The starting design is a nanobody that sets all three CDR loops against a largely helical face of its target, a YARHG domain-containing protein from Butyrivibrio.

Target sequence: MTEADLMWLSAQELTYARNEIYARHGFIFKSDELNEYFGSKSWYYPNPEFDGTLYGIEKSNALFIKDYQEKYNLQYKPN

Starting nanobody: QVQLQESGGGLVQPGGSLRLSCAASGRTDSNYPMGWFRQAPGKGREFVASIGASESITDYTDSVKGRFTISRDNAKNTMYLQMNNLKPEDTATYYCARKGSLSLSLGYEALAHWGQGTQVTVSS

Co-folded model of the target and the binder:
């Protein structure tokens, strides 16, 4: 993953891309906006046992997007 | 329902300057990445410059680096391309583009909104 991969995403899209990593593990979000967005996906299965801990490449990708957002001040707070 | 309109093209001598504008209208509530592309007669459309959701995120094709500057005014929903030291090879129709709907696709393959183009002609 590179900055060139991310430059065509808005702050909202970056937040959604980062949170998709969690959603694919069934993460249950506090945000109504994120729950509505991911809840519409056929691949999303809520898993109350998932505590949000990522490993390996998924952790690296989530941190890369987070660091990119901090570097360029592209924070987006979903409702 | 985003509409893009370019302006600022024209005829200019080599070494001259022009400033292109791309005004976005319609549903423009978010700062989306945008870009400039150009197409000379008989050639394909090529990337010129892009600006991210943050105005500090910019990219340029090599042939325009140091001569062209992309910028944006988010309050006016307008993107600009300042073109200095223009050369005959810069002659082309210039198009602005941006992403249309929420898409997590990477790169500029998801550009959905294009302007009609503005002509830039650099000739003696």
């Amino acid at each position: 993953m590179t900055e060139a991969d991310l430059m065509w995403l808005s702050a909202q899209e970056l937040t959604y891309a980062r949170n998709e990593i969690y959603a694919r593990h069934g993460f249950i979000f506090k945000s109504d906006e994120l729950n509505e967005y991911f809840g519409s996906k056929s691949w999303y299965y809520p898993n109350p046992e998932f505590d949000g801990t990522l490993y390996g490449i998924e952790k690296s990708n989530a941190l890369f997007i987070k660091d990119y957002q901090e570097k360029y001040n592209l924070q987006y707070k979903p409702n | 329902q985003v509409q893009l309109q370019e302006s600022g093209g024209g005829l200019v001598q080599p070494g001259g300057s022009l400033r292109l504008s791309c005004a976005a209208s319609g549903r423009t509530d978010s700062n989306y990445p945008m870009g400039w592309f150009r197409q000379a007669p008989g050639k394909g459309r090529e990337f010129v410059a892009s600006i991210g959701a943050s105005e500090s995120i910019t990219d340029y094709t090599d042939s325009v680096k140091g001569r062209f500057t992309i910028s944006r005014d988010n309050a006016k929903n307008t993107m600009y391309l300042q073109m200095n030291n223009l050369k005959p090879e810069d002659t082309a129709t210039y198009y602005c583009a941006r992403k249309g709907s929420l898409s997590l696709s990477l790169g500029y393959e998801a550009l959905a909104h294009w302007g009609q183009g503005t002509q830039v002609t650099v000739s003696s």

Residues are numbered sequentially along each chain, not by an antibody scheme. The binder's P33, S50, K99, Y108 and L111 gather around target W8. Target E13 forms a salt bridge with binder K99 and a backbone hydrogen bond with binder S103. Binder I57 rests on target M7, Y68 and Y72, while binder L102 and L104 meet target Y16.

All structures and binding effects described here are computed, not measured. Each step makes one or more swaps in the best binder so far, called the parent sequence.

How does L102W compare with the parent sequence in affinity for the target?

Prediction: It falls short. In CDR3, leucine lies against target Y16 and Y37. Tryptophan keeps both and reaches Q12 and E13, but CDR1 contacts shift: binder Y32 loses target S10, and binder P33 trades target L9 for M7. The bulky ring may gain its extra contacts by disturbing the fit elsewhere.

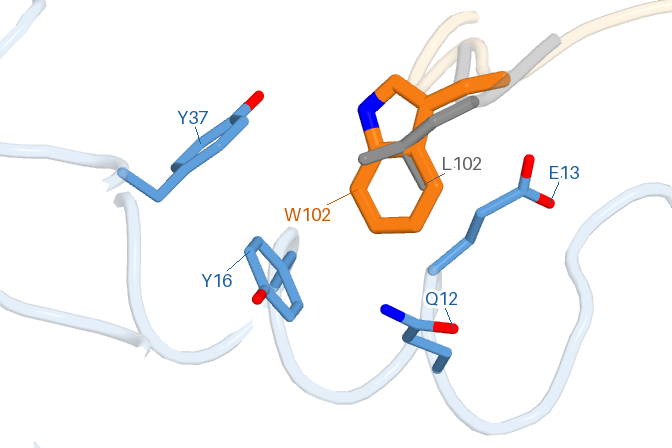
L102W, with the old side chain in gray, the new in orange, and target Q12, E13, Y16 and Y37 in blue. Only one of the repeated predictions is pictured each time, with dashes for its possible hydrogen bonds; the text counts only contacts that most of the models share.

Where should Y32Q/S56A/L106M rank against the parent sequence in binding?

Prediction: Above it, so all three swaps are carried forward. In CDR2, alanine settles onto target Y72, which serine only grazed, and a methyl group suits an aromatic surface. Glutamine in CDR1 gives up most of tyrosine's contact with target S10 and E13, and methionine in CDR3 keeps target D5 but leaves L9. No single swap can be credited.

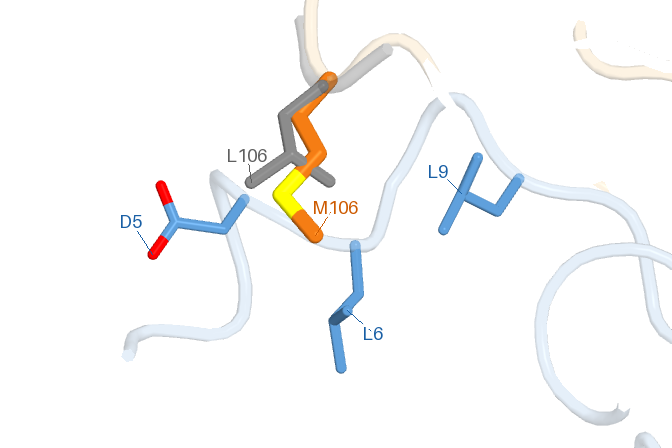
L106M beside target D5, L6 and L9.

Does I57P/K99R/L102S favour binding or disfavour it?

Prediction: It strongly disfavours it, and no reliable bound arrangement emerges. The swaps alter the cover over target M7, Y68 and Y72, the salt bridge to target E13 and the leucine on target Y16 and Y37 all at once, so the damage cannot be apportioned.

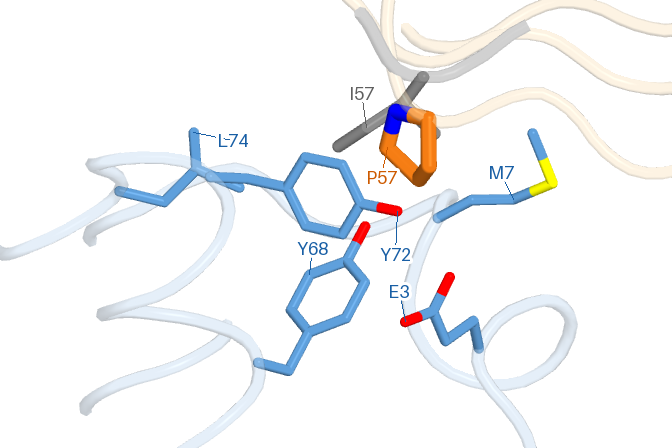
I57P with target M7, Y68 and Y72.

How does the affinity of A56G compare with that of the parent sequence?

Prediction: It is weaker. Without its methyl group, binder position 56 loses steady contact with target Y72. That small nonpolar contact seems useful, although glycine may also loosen CDR2.

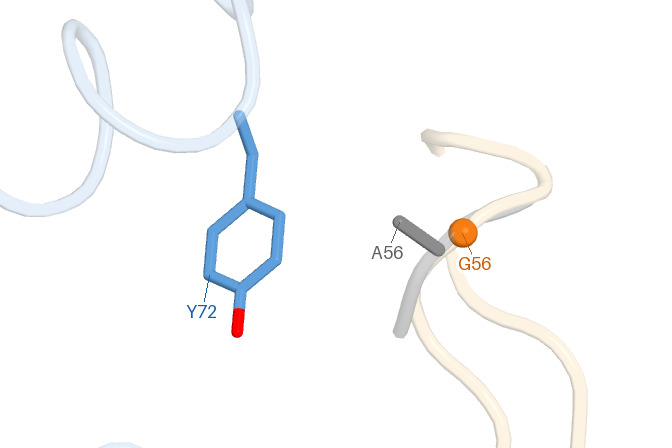
A56G next to target Y72.

How should L104V be ranked against the parent sequence?

Prediction: Below it. Leucine in CDR3 spans target E13 and Y16, whereas the shorter valine reaches only E13. Binder S54 also parts from target L74. Both side chains are hydrophobic, so reach or shape probably makes the difference.

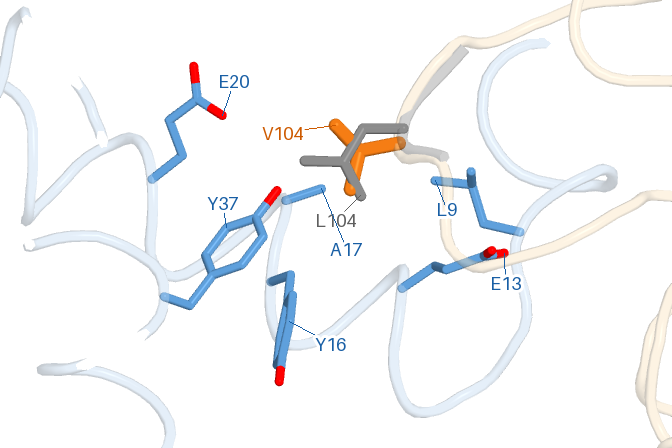
L104V near target E13, Y16 and A17.

Does P33T help binding or hinder it?

Prediction: It hinders it greatly. Proline in CDR1 nestles against target W8 and L9, and the threonine variant cannot be placed with confidence. The proline ring likely provides both a nonpolar surface and a backbone restraint that threonine cannot match.

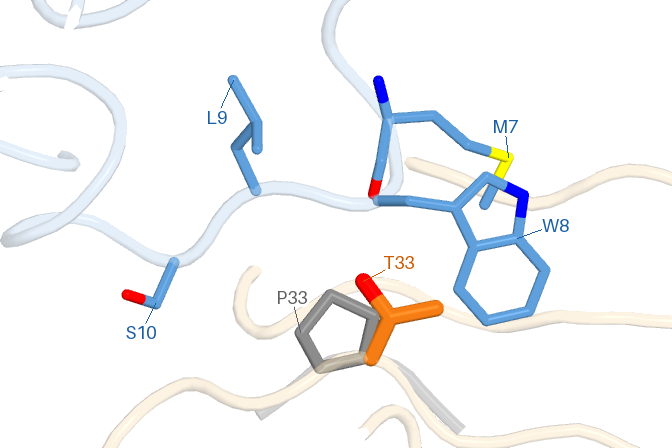
P33T overlaid on the parent's pose, with target M7, W8, L9 and S10.

How does L111Q measure up to the parent sequence in affinity?

Prediction: It falls far short. Leucine in CDR3 lies against target W8, and with glutamine the binding arrangement becomes uncertain. The two are similar in size, which suggests that a polar amide is a poor fit for this side of the indole ring.

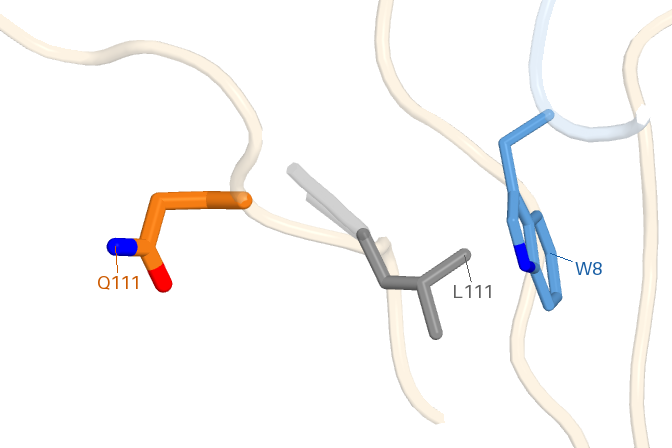
L111Q overlaid on the parent's pose, beside target W8.

Where does Y108R stand relative to the parent sequence?

Prediction: About level with it, and tyrosine stays. Either CDR3 side chain leans on target W8. Arginine's long stem and flat charged tip can both lie along an indole, which may explain why an aromatic ring is dispensable here.

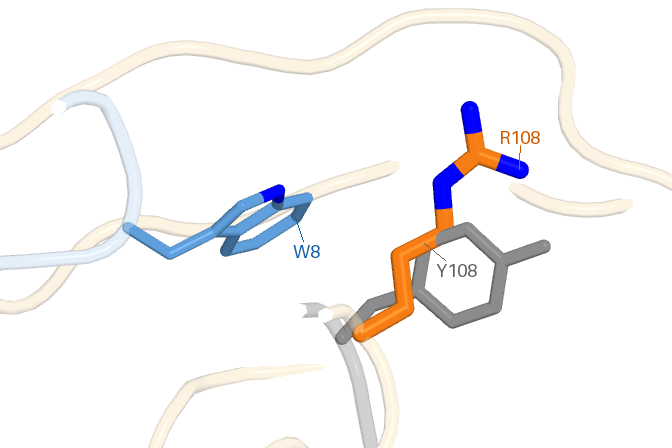
Y108R alongside target W8.

Is S101L/L104P/L111E favourable or unfavourable for binding?

Prediction: Highly unfavourable, with no dependable model of the complex. In the parent's CDR3, S101 only brushes target E13, L104 covers target E13 and Y16, and L111 meets target W8. Glutamate at 111 may repeat the problem seen with glutamine, though proline could also distort the loop.

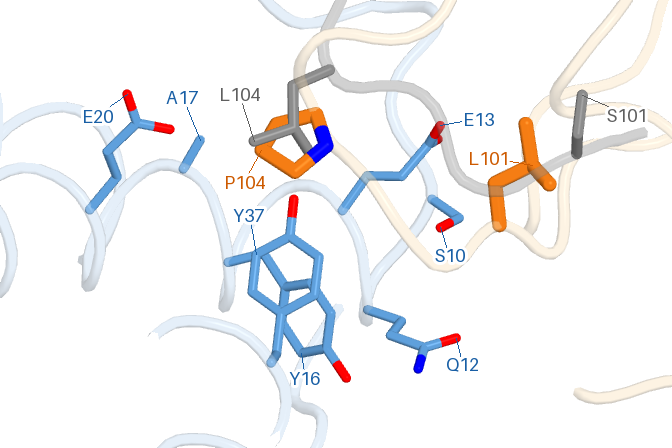
L104P and S101L near target Q12, E13 and Y16.

How does P33Q/G35Y/Y108Q compare with the parent sequence in affinity?

Prediction: It is much weaker, and its position on the target is unresolved. All three sites border target W8, the CDR1 glycine only faintly. Replacing binder P33 was already costly with threonine and may be enough here, but the swaps are not separated.

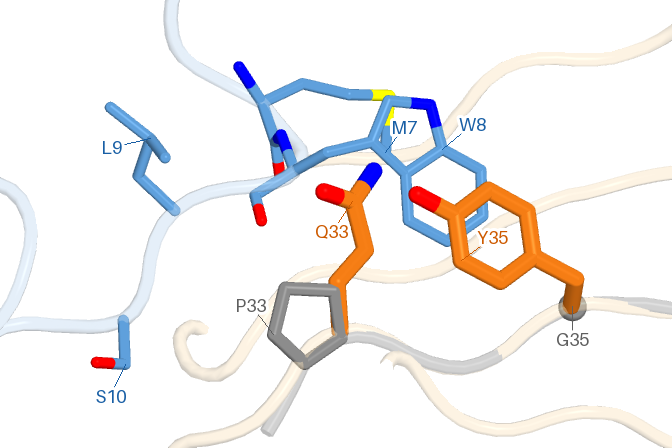
P33Q and G35Y overlaid on the parent's pose, with target M7, W8, L9 and S10.

How should I57P/K99R rank against the parent sequence?

Prediction: Far below it. Even with binder L102 intact, this pair yields no trustworthy pose. Proline may bend CDR2 away from target M7, Y68 and Y72. Arginine keeps the charge but may not reproduce lysine's bonds to both target E13 and the W8 backbone. Either swap could be responsible.

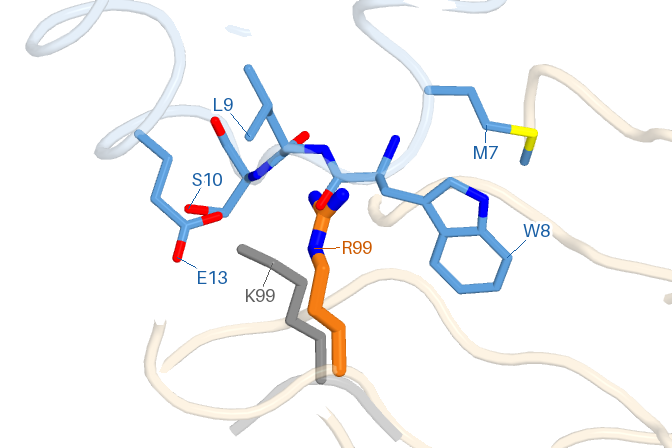
K99R overlaid on the parent's pose, near target W8 and E13.

Does A53S/L102V/G107I strengthen binding or weaken it?

Prediction: It weakens it sharply. In the parent, binder A53 rests on target S10, L102 on target Q12, E13, Y16 and Y37, and G107 just skims target W8. Added polarity, shorter reach or new bulk could each matter, but there is no reliable structure to show which.

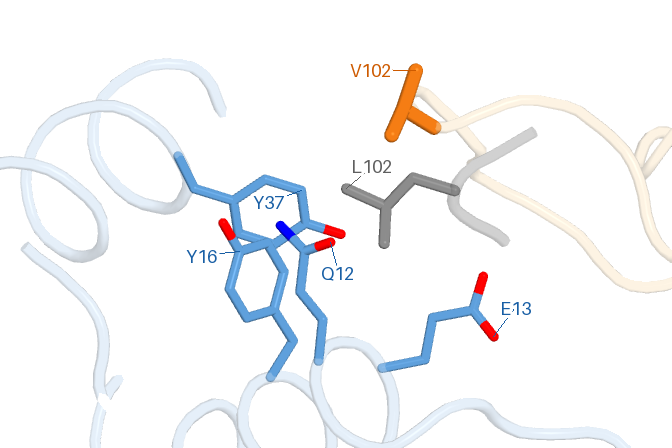
L102V overlaid on the parent's pose, with target Q12, E13, Y16 and Y37.

How does the affinity of L102F/S105R compare with the parent's?

Prediction: It is lower. Phenylalanine meets the same target residues as leucine, and binder position 105 stays at the fringe of target L9. Binder P33 loses target L9, as it did with L102W, hinting that a ring at 102 shifts the fit, though arginine may contribute.

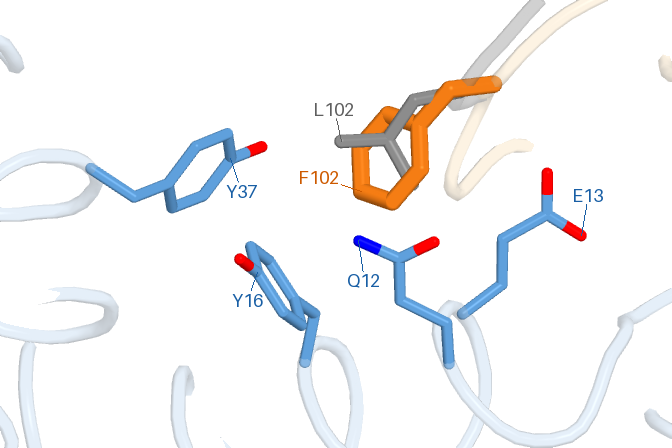
L102F among target Q12, E13, Y16 and Y37.

Where does I57R rank against the parent sequence?

Prediction: Far below it. Arginine gains a salt bridge to target E3 and keeps M7 and Y72, but loses Y68. This methionine and tyrosine patch appears to prefer a branched hydrophobic partner, and the new charge pair does not make up the difference.

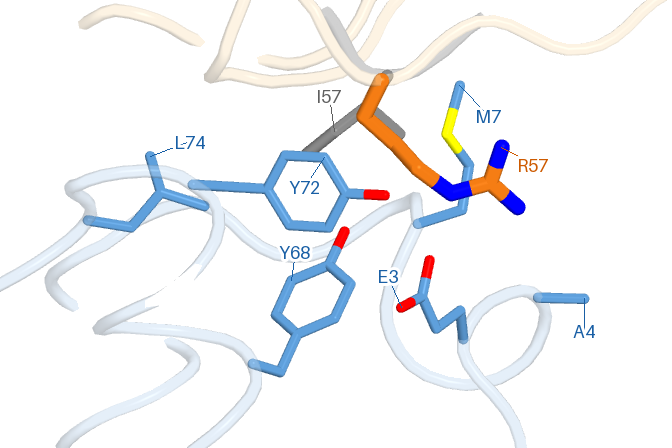
I57R with target E3, M7, Y68 and Y72.

Does G35A favour binding or disfavour it?

Prediction: It favours it, and the variant becomes the parent sequence. Alanine in CDR1, like glycine, hardly reaches target W8, so its own contacts do not explain the gain. Binder M106 picks up target W8 and L9, while binder L104 loses target Y16. The methyl group may act indirectly by steadying the loops.

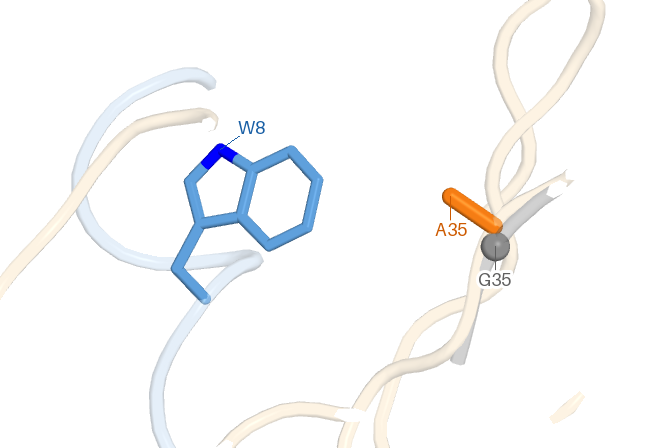
G35A near target W8.

How does N31D/A35H fare against the parent sequence in affinity?

Prediction: It outperforms it, and both CDR1 swaps are kept. Histidine reaches target W8, which alanine scarcely did. Aspartate closes in on target S10 and hydrogen-bonds to the A11 backbone, and binder P33 adds target M7 and S10. Either swap may drive the gain. It comes despite binder D29 nearing the like-charged target E13, binder S54 leaving target L74 and binder Y108 leaving target W8.

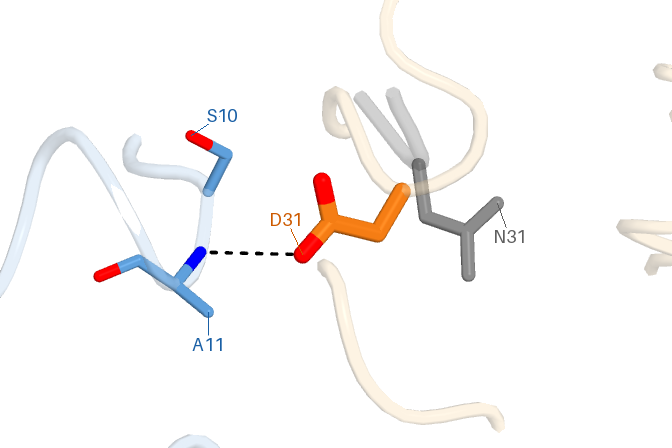
N31D beside target S10 and A11.

How should I57F/S103N/L111F be ranked against the parent sequence?

Prediction: Far below it, with no settled pose. Rings replace the aliphatic side chains on the target's M7, Y68 and Y72 patch and on its W8, while asparagine replaces a serine with a backbone hydrogen bond to target E13. Crowding is plausible, but its source is unclear.

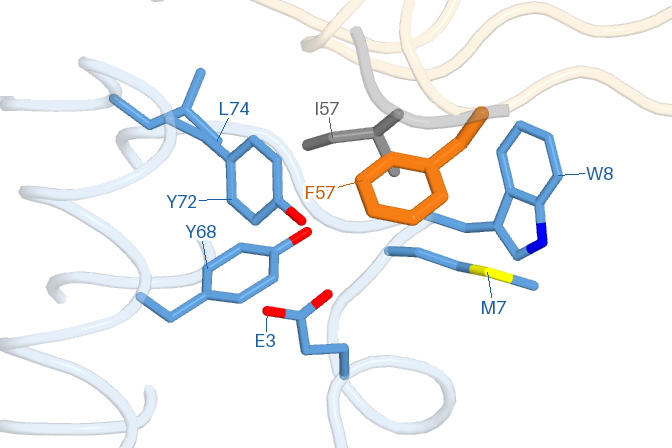
I57F near target M7, W8, Y68 and Y72.

Does M106R/L111I work for binding or against it?

Prediction: Against it. Arginine forms a salt bridge with target D5 but leaves L9, and isoleucine still meets target W8. Elsewhere, the hydrogen bonds from binder K99 to target W8 and from binder S103 to target E13 disappear, and binder P33 loses target S10. These losses may outweigh the new salt bridge.

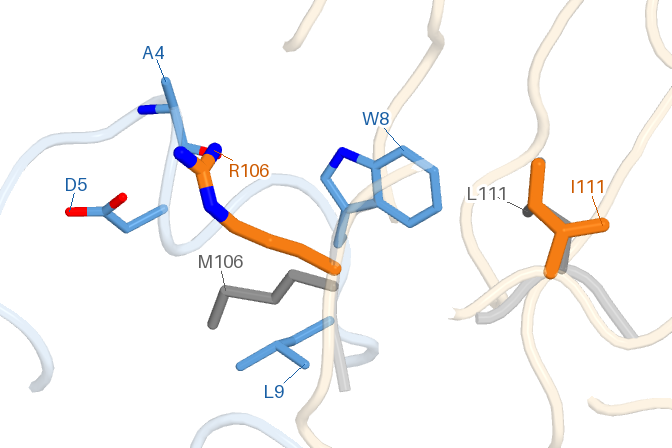
M106R and L111I with target D5, W8 and L9.

How does H35Y/S103N compare with the parent sequence in affinity?

Prediction: It falls far short. Tyrosine still lies against target W8, and asparagine keeps the backbone hydrogen bond to target E13. Binder P33 loses target M7, which hardly explains so large a drop. Both new residues appeared in earlier poor combinations, but neither is tested alone.

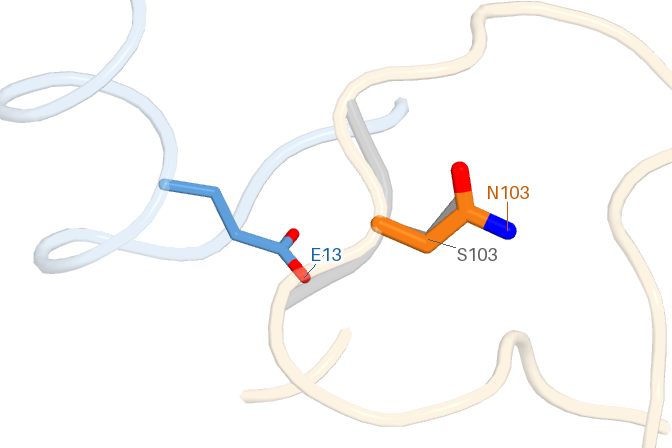
S103N beside target E13.

The best design overall carries N31D/Y32Q/G35H/S56A/L106M. It has a confidently modelled interface and is predicted to bind far better than the start.

Final nanobody: QVQLQESGGGLVQPGGSLRLSCAASGRTDSDQPMHWFRQAPGKGREFVASIGASEAITDYTDSVKGRFTISRDNAKNTMYLQMNNLKPEDTATYYCARKGSLSLSMGYEALAHWGQGTQVTVSS

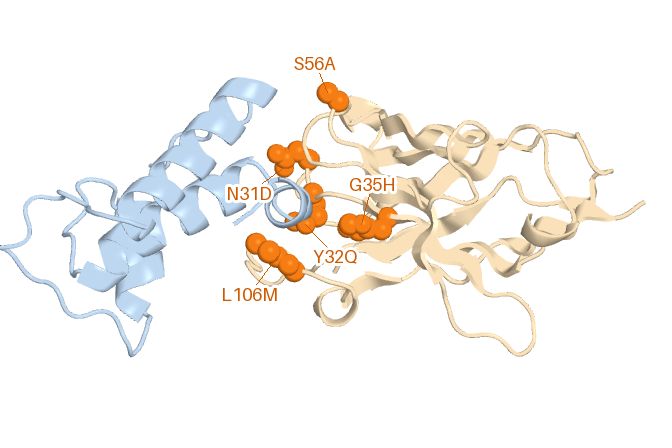
The final complex, with the target in pale blue, the binder in pale orange and the side chains that differ from the start as orange spheres.

The predictions favour a binder that surrounds target W8 with proline at 33, leucine at 111 and lysine at 99, the lysine also pairing with target E13. At binder position 35, alanine improves on glycine, and histidine together with D31 does better again. Binder Q32 and M106 belong to a favourable combination and end up hydrogen-bonding to target E13 and covering target D5, W8 and L9, respectively. The target's tyrosines favour aliphatic partners: alanine at 56, isoleucine at 57 and leucines at 102 and 104. Binder position 108 accepts tyrosine or arginine.

The same predictions argue against replacing binder P33, putting a polar group at 111, shortening 56 or 104, or enlarging 102 to an aromatic ring. They also discourage gaining a salt bridge to target E3 or D5 at the expense of existing packing and hydrogen bonds.